# Mutating a minibinder against a Nocardia DUF6968 protein

The binder covered a mixed surface on its target, a DUF6968 family protein from Nocardia: a helix with exposed methionines and polar flanks, beside strands offering hydrophobic side chains and accessible backbone. The second helix of the 84-residue binder lay mainly along the target helix, while its fourth reached across both helix and strands. All structures were modeled, and the effects on binding are computed estimates that have not been tested experimentally.

Target sequence: MTADEMSLNNYGEFGEPIARRELNLKATGAPVLVDLAAPRMHALGWVCPYRITGIGDEPITGSMAGVDSMQALQNGMMILDAMLQSTGAAVTFDGGDPGLKITLG

Starting binder: SVTQELLDLRQELVDADPDDQEENNRILNKIVTILGDEIKGMDKAGLKELYDEHKDLYENDDKMSFTTAENRKEIVKLFKIAAQ

Structure prediction before any mutation:
């Protein structure tokens, strides 16, 4: 990850996760950790950091923003499933579906 | 097609008032939901085309809200990873 890519990460330190799901790579059984951190106020809006560890050599990190902490959290929960699917990694939660899809409506 | 649906949603983002956080958030949530549902069934050429079409989505606009710009950056990252 380059310095420019790290500078796009505007939440500072990730901190202690407020939520975690422990998954396994289907191919190897190795652990994959999916984390959300506490929403926090950043400049002109709220951000909710997320992190996926165990796919590739470096964690996948990012954040979603919102007009309040609730919207940032909702967006953070939503992006996790899509980001995990984007990696192409096959993962399981206790041998089954990861259970990260959020259905709105 | 899924690719065309995502390109239509991109046009909705472009047409939306960059200051209307609720509208931008609704459109981005539709994009994220569709990708979470459909990405494993899409081919890499289509995903690369989508990345190429979206990669300038967050380019600086003094009128774009922080929330909108940050979420657009994350959507571009999502397409970039998917296309790899």
């Amino acid at each position: 990850m380059t310095a420019d890519e790290m500078s796009l990460n505007n939440y500072g330190e990730f901190g202690e996760p407020i939520a975690r799901r422990e998954l396994n790579l289907k191919a190897t059984g190795a652990p994959v950790l999916v984390d959300l951190a506490a929403p926090r106020m950043h400049a002109l809006g709220w951000v909710c950091p997320y992190r996926i560890t165990g796919i590739g050599d470096e964690p996948i990190t990012g954040s979603m923003a919102g007009v309040d902490s609730m919207q940032a959290l909702q967006n953070g929960m939503m992006i996790l499933d899509a980001m995990l699917q984007s990696t192409g990694a096959a993962v399981t939660f206790d041998g089954g579906d990861p259970g990260l899809k959020i259905t709105l409506g | 097609s899924v690719t065309q649906e995502l390109l239509d949603l991109r046009q909705e983002l472009v047409d939306a008032d960059p200051d209307d956080q609720e509208e931008n958030n609704r459109i981005l949530n539709k994009i994220v939901t569709i990708l979470g549902d459909e990405i494993k069934g899409m081919d890499k050429a289509g995903l690369k085309e989508l990345y190429d079409e979206h990669k300038d989505l967050y380019e600086n606009d003094d009128k774009m809200s922080f929330t909108t710009a940050e979420n657009r950056k994350e959507i571009v990252k999502l397409f970039k990873i998917a296309a790899q």

Each candidate was made from the parent, the best design at that point. Mutations always refer to the binder.

## N29H

Binder N29, in helix 2, rested against target M78. With N29H, the predicted association improved. The histidine kept that contact, reached target L104 and hydrogen-bonded to target N75. Its ring probably suited this border between polar and greasy surface by offering both a flat face and hydrogen-bonding nitrogens. N29H was carried forward.

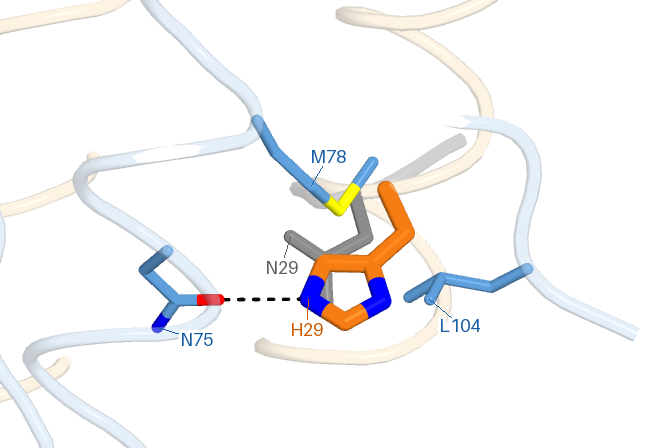
N29H beside target N75, M78 and L104, with the old side chain gray, the new one orange and target residues blue. Dashes in these pictures mark polar contacts in a single prediction; the discussion ignores those that don't recur across predictions.

## N71F/E74Q/K77M

In helix 4, binder N71 and K77 hydrogen-bonded to the backbone of target A65 and T61, respectively, and binder E74 bonded to target Y50. After these mutations, the parent was predicted to be by far the better binder. The candidate could not be placed reliably on the target. Phenylalanine and methionine cannot replace those bonds to the strand backbone, a plausible cause, although no mutation was isolated.

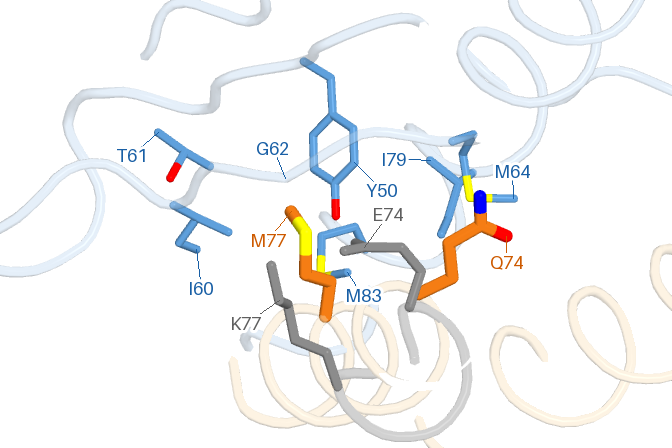
E74Q and K77M laid onto the parent's pose, near target Y50, T61, M64 and M83.

## T33E

Binder T33, in helix 2, had no consistent target partner. The computed consequence of T33E was preserved binding. The glutamate formed a hydrogen bond to target T103, perhaps too exposed to water to add much. The parent was kept.

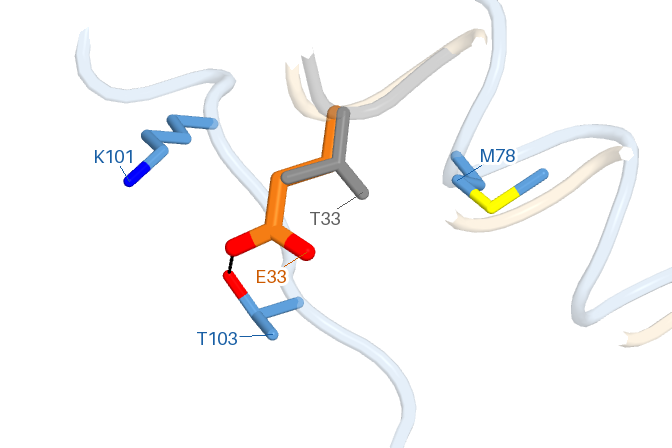
T33E with target M78, K101 and T103.

## Q21E/T67I/E70V

Binder Q21, in helix 2, touched target V67 and hydrogen-bonded to target Q71. In helix 4, T67 lay against target A65 and G66, and E70 grazed target N10 and A65. The mutations made no appreciable difference to predicted complex formation.

The isoleucine added target G45 and V67, and the valine met target Y11, M64 and A65. However, hydrogen bonds to target Q71 and Q85 disappeared, possibly offsetting the extra packing. The parent stayed.

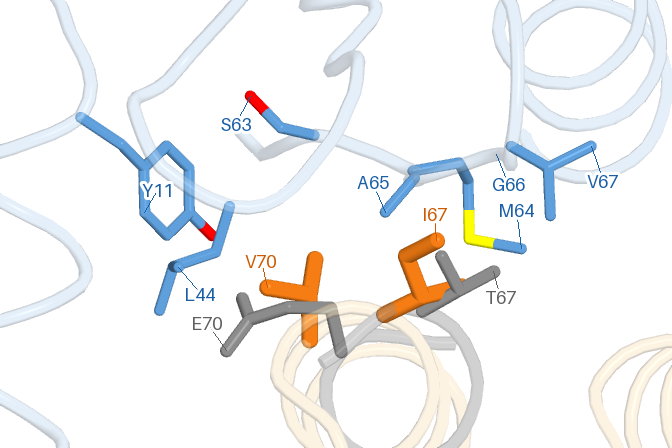
T67I and E70V with target Y11, M64, A65, G66 and V67.

## F66Y/E70Q/L78F

Along helix 4, binder F66 covered target L44, G45 and V47, binder E70 made only glancing contact, and binder L78 sat against target I79, A82 and M83. The candidate's predicted affinity was far lower than the parent's.

The tyrosine added target A43, the glutamine hydrogen-bonded to target S63, and the phenylalanine exchanged target I79 for S86. Binder I39 and I81 lost their respective contacts with target S86 and T87. Added bulk may have disturbed the fit along the target helix, but the contacts hardly explain so large a drop.

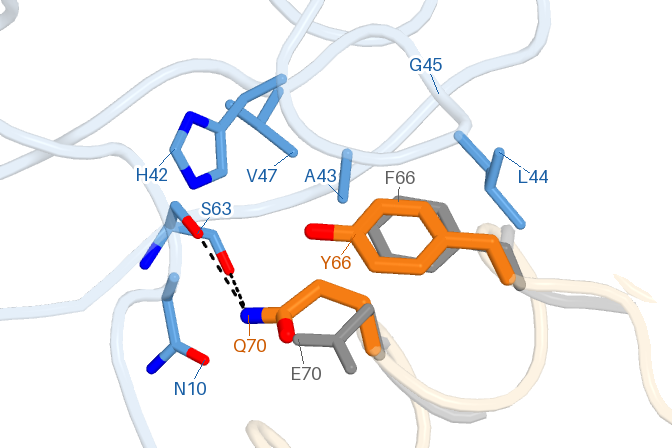
F66Y and E70Q with target A43, L44, G45, V47 and S63.

## N25L/T67V/L78I

Binder N25, in helix 2, hydrogen-bonded to target N75, while binder T67 and L78 met the target's strand and helix, respectively. With these mutations, the modeled association deteriorated sharply. No dependable arrangement of the complex emerged. Leucine's inability to bond to target N75 may have contributed.

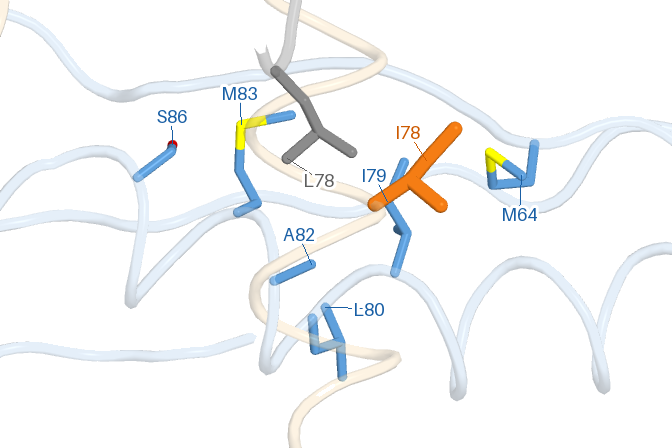
L78I laid onto the parent's pose, near target I79, A82 and M83.

## I39V/A69K/E70G

Binder I39, in helix 2, leaned on target Q85 and S86. In helix 4, A69 had no regular partner and E70 only brushed target N10 and A65. Once these mutations were made, the parent was outperformed in predicted binding.

The valine kept both neighbors, the lysine found no lasting contact, and the glycine skimmed target L8. Elsewhere, binder L28 gained target M78, and binder K40 reached target G88 and bonded to the backbone of target A89. Binder L78 lost target I79, and binder A82 lost target S86. A small resettling of the interface may explain the gain, which cannot be assigned to one mutation. All three were carried forward.

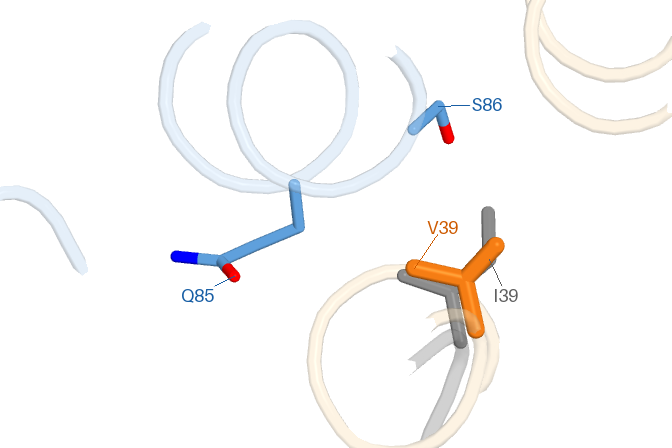
I39V with target Q85 and S86.

## G36S

Binder G36, in helix 2, lay just within reach of target D81, A82 and Q85. G36S was predicted to preserve binding. The serine touched target A82 and hydrogen-bonded to target D81, while its backbone bonded to target K101. A small side chain apparently fitted, though its bonds may only have replaced those to water. It was not adopted.

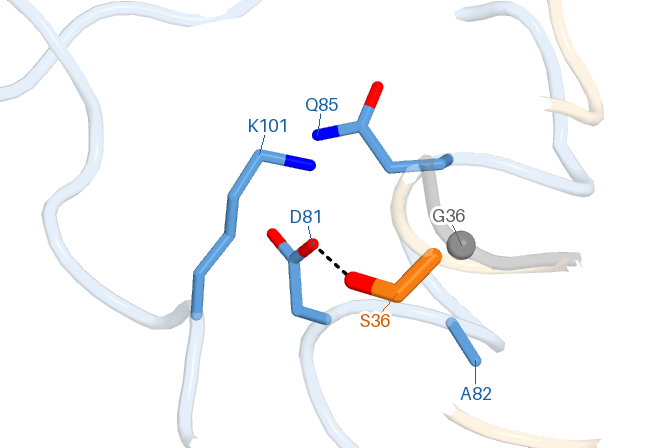
G36S with target D81, A82, Q85 and K101.

## T33V/G36F/K40F

In helix 2, binder T33 was essentially free, G36 lay close to the target helix, and K40 touched target Q85 and G88 while bonding to target A89. The computed result for complex formation was a large loss. The model found no convincing binding mode. A ring in place of glycine could have crowded the target helix, and K40F removed a hydrogen-bond donor, but these effects were not separated.

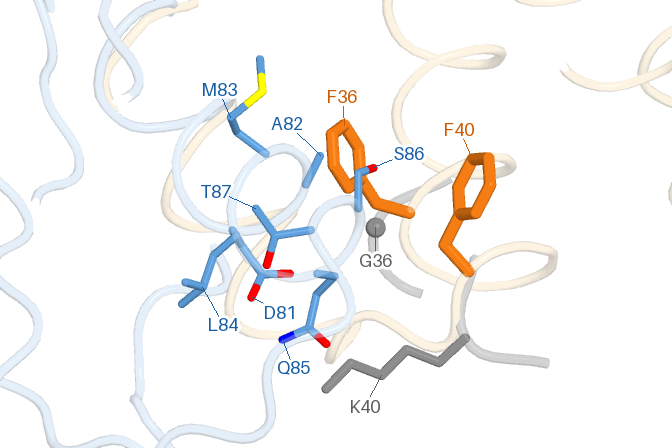
K40F and G36F laid onto the parent's pose, along target D81 through T87.

## F66D

Binder F66 lay among target L8, A43, L44, G45 and V47. For F66D, predicted affinity was lower than the parent's. The aspartate retained only target L44, and binder L28, H29 and V32 lost contact with target M78, L104 and I79, respectively. A short, charged side chain probably could not cover this hydrophobic patch, and the disturbance seemed to spread to helix 2.

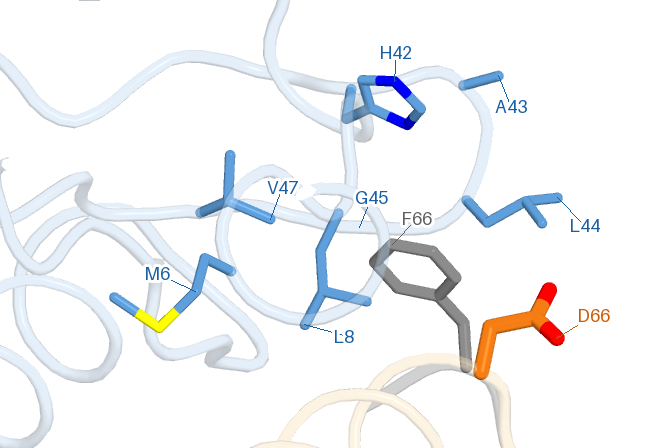
F66D with target L8, A43, L44, G45 and V47.

## T67V

Binder T67 touched target A65 and G66 and hydrogen-bonded to the latter's backbone. With T67V, the predicted association held. Valine, similar in shape but lacking the hydroxyl, gave up the bond and added contact with target V67, apparently an even trade. The parent was retained.

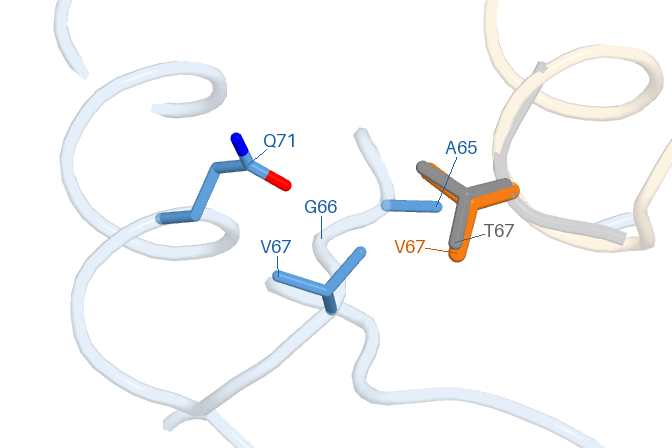
T67V with target A65, G66, V67 and Q71.

## F66Y/E74K/I81L

Binder F66 occupied its hydrophobic patch, and binder E74 bonded to target Y50 while touching target G62, S63 and M64. Farther along helix 4, I81 met target S86 and T87. Against this candidate, the parent was expected to be much the better binder.

The lysine lost the bond and kept only target M64, the tyrosine lost target L8 and A43, and the leucine kept both partners. Charge reversal at binder position 74 was a likely contributor, though it was not tested alone.

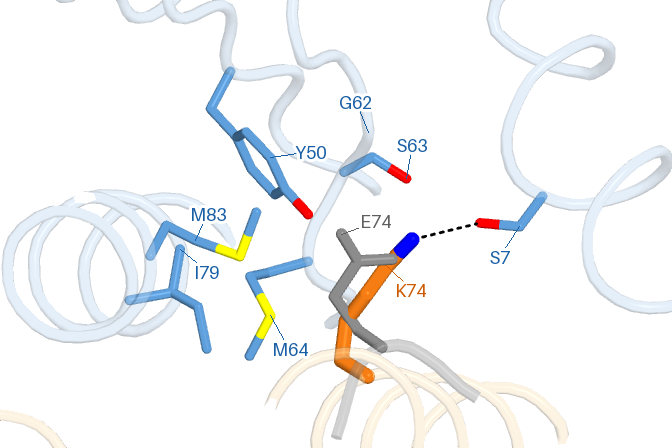
E74K with target Y50, G62, S63 and M64.

## N25Y/K77Q/L78F

Binder N25 bonded to target N75, binder K77 bonded to the backbone of target T61, and binder L78 rested on target A82 and M83. The predicted consequence of mutating them was greatly weakened binding. The candidate's placement was uncertain, so crowding by the aromatic rings and the shorter reach of glutamine remained only possible explanations.

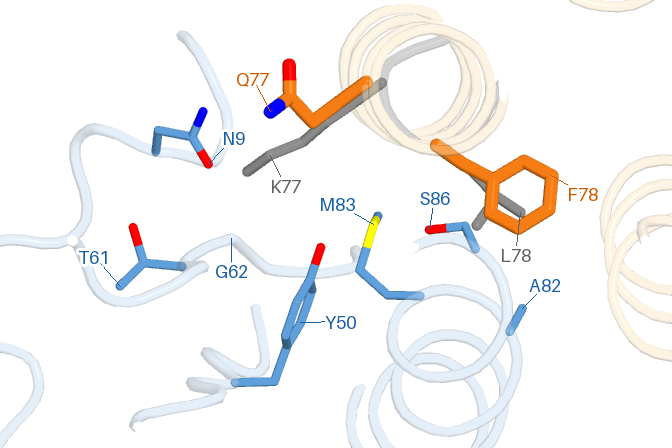
L78F and K77Q with target T61, A82, M83 and S86.

## D37P/E74D/A82R

Binder D37, in helix 2, formed a salt bridge with target K101 near the like-charged target D81. Binder E74 bonded to target Y50, and binder A82, in helix 4, grazed target S86. The mutations brought a large loss in modeled complex formation. No trustworthy geometry resulted. Proline could have distorted the helix while removing the salt bridge, aspartate could have fallen short of target Y50, or arginine could have lacked room.

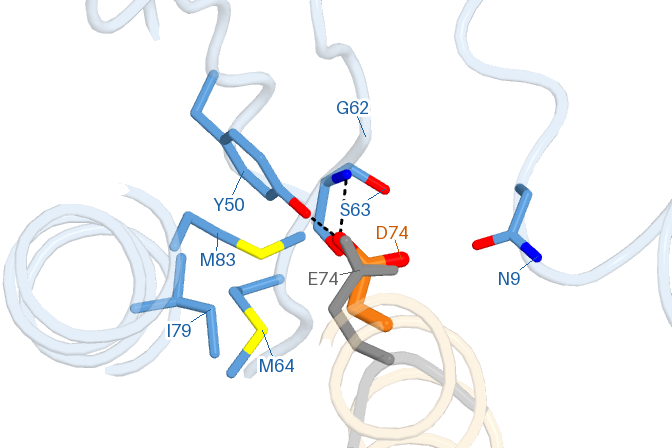
E74D with target Y50, G62, S63 and M64.

## N25Q

Binder N25 touched target Q71 and hydrogen-bonded to target N75. Predicted affinity for N25Q was similar to the parent's. Glutamine kept both interactions, suggesting that the amide worked at either length. The parent remained in place.

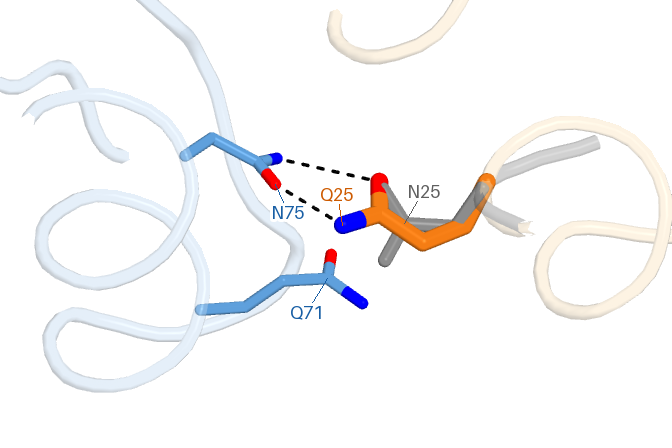
N25Q with target Q71 and N75.

## T67V/K77I/A82S

Binder T67 and K77 bonded to the backbone of target G66 and T61, respectively, and binder A82 lightly touched target S86. With these mutations, the computed association deteriorated severely. The complex had no well-defined arrangement. Because T67V alone had been tolerated, suspicion fell on the other mutations or the combination, particularly the loss of both bonds to the target backbone.

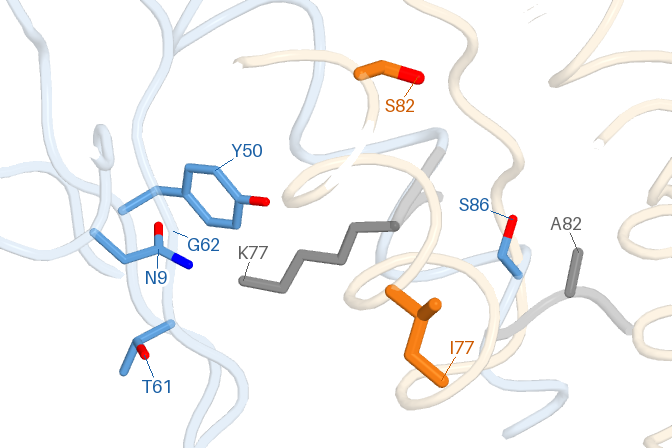
K77I and A82S laid onto the parent's pose, near target Y50, T61, G62 and S86.

## V32N/K40F/F66Y

Binder V32, in helix 2, nestled against target M78 and I79, binder K40 bonded to target A89, and binder F66 covered the patch around target L44. After these substitutions, the parent remained far ahead in predicted binding. The new contacts could not be established. Burying a polar amide against greasy residues may have been costly, but either aromatic substitution could also have contributed.

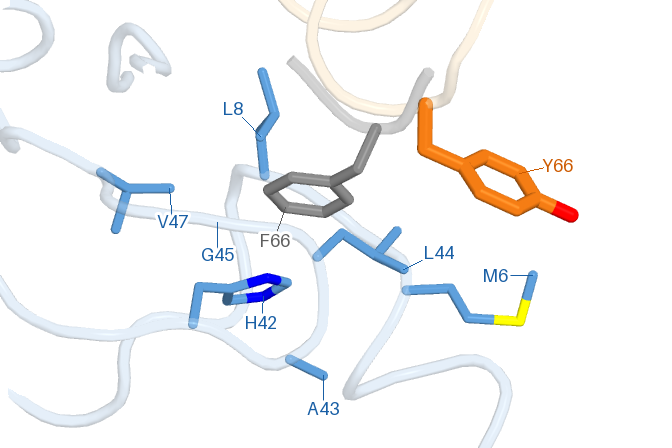
F66Y with target L8, A43, L44, G45 and V47.

## L78I

Binder L78 lay against target A82 and M83. The modeled consequence of L78I was preserved binding. Isoleucine kept target M83 and exchanged target A82 for I79, so either isomer seemed to fit. It was not carried forward. Since T67V was also tolerated alone, N25L became the main suspect in N25L/T67V/L78I, although that candidate had an earlier parent and combined effects remained possible.

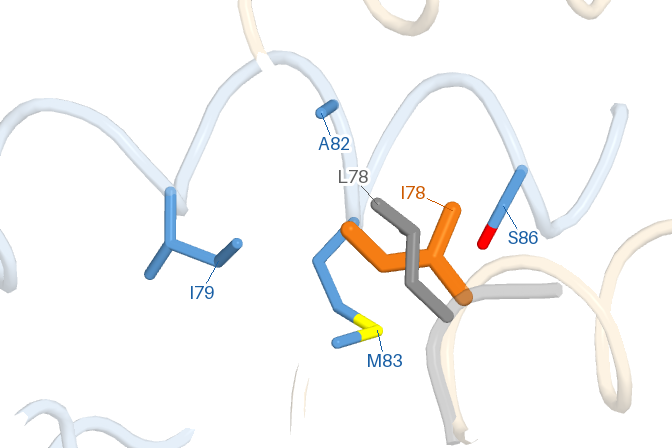
L78I with target I79, A82, M83 and S86.

## The resulting design and the target's preferences

The best design overall carried N29H/I39V/A69K/E70G. It was predicted to bind better than the starting binder, and its interface was modeled with confidence.

Final binder: SVTQELLDLRQELVDADPDDQEENNRILHKIVTILGDEVKGMDKAGLKELYDEHKDLYENDDKMSFTTKGNRKEIVKLFKIAAQ

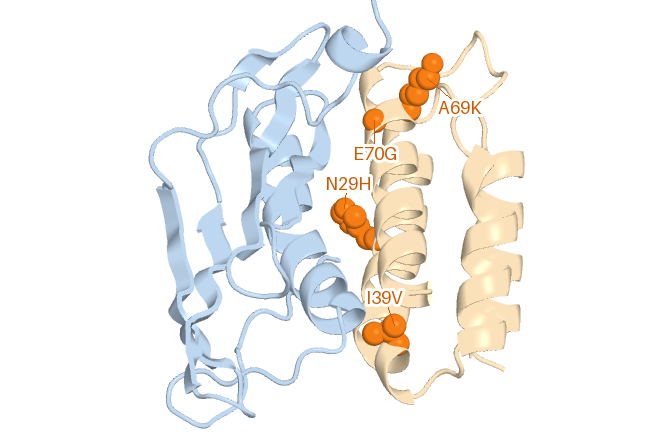
The whole final complex, with the target pale blue, the binder pale orange and the side chains changed by N29H/I39V/A69K/E70G as orange spheres.

On binder helix 2, the predictions favored hydrophobic packing bordered by hydrogen bonds. Binder L28 and V32 covered target M78, while an amide at position 25 and histidine at 29 engaged target N75. That histidine was the only gain traced to a single mutation. The favored design also had a small residue at 36, an acid at 37 facing target K101, valine at 39, and lysine at 40 reaching the loop beyond the target helix.

On binder helix 4, they favored phenylalanine at 66, threonine or valine at 67, and aliphatic side chains at 78 and 81. Between these, the polar N71, E74 and K77 bonded to the target's strand backbone and its Y50. Position 70 did not need its glutamate.

The predictions argued against aspartate at binder position 66. Less directly, they argued against aromatic rings at 36, 40 or 78, tyrosine at 66, nonpolar or bulky residues at 25, and replacing N71, E74 or K77, all of which were tried only in combinations. Extra hydrogen bonds from positions 33 and 36 brought no clear predicted benefit, so the models favored keeping the hydrophobic cover and the existing polar anchors intact.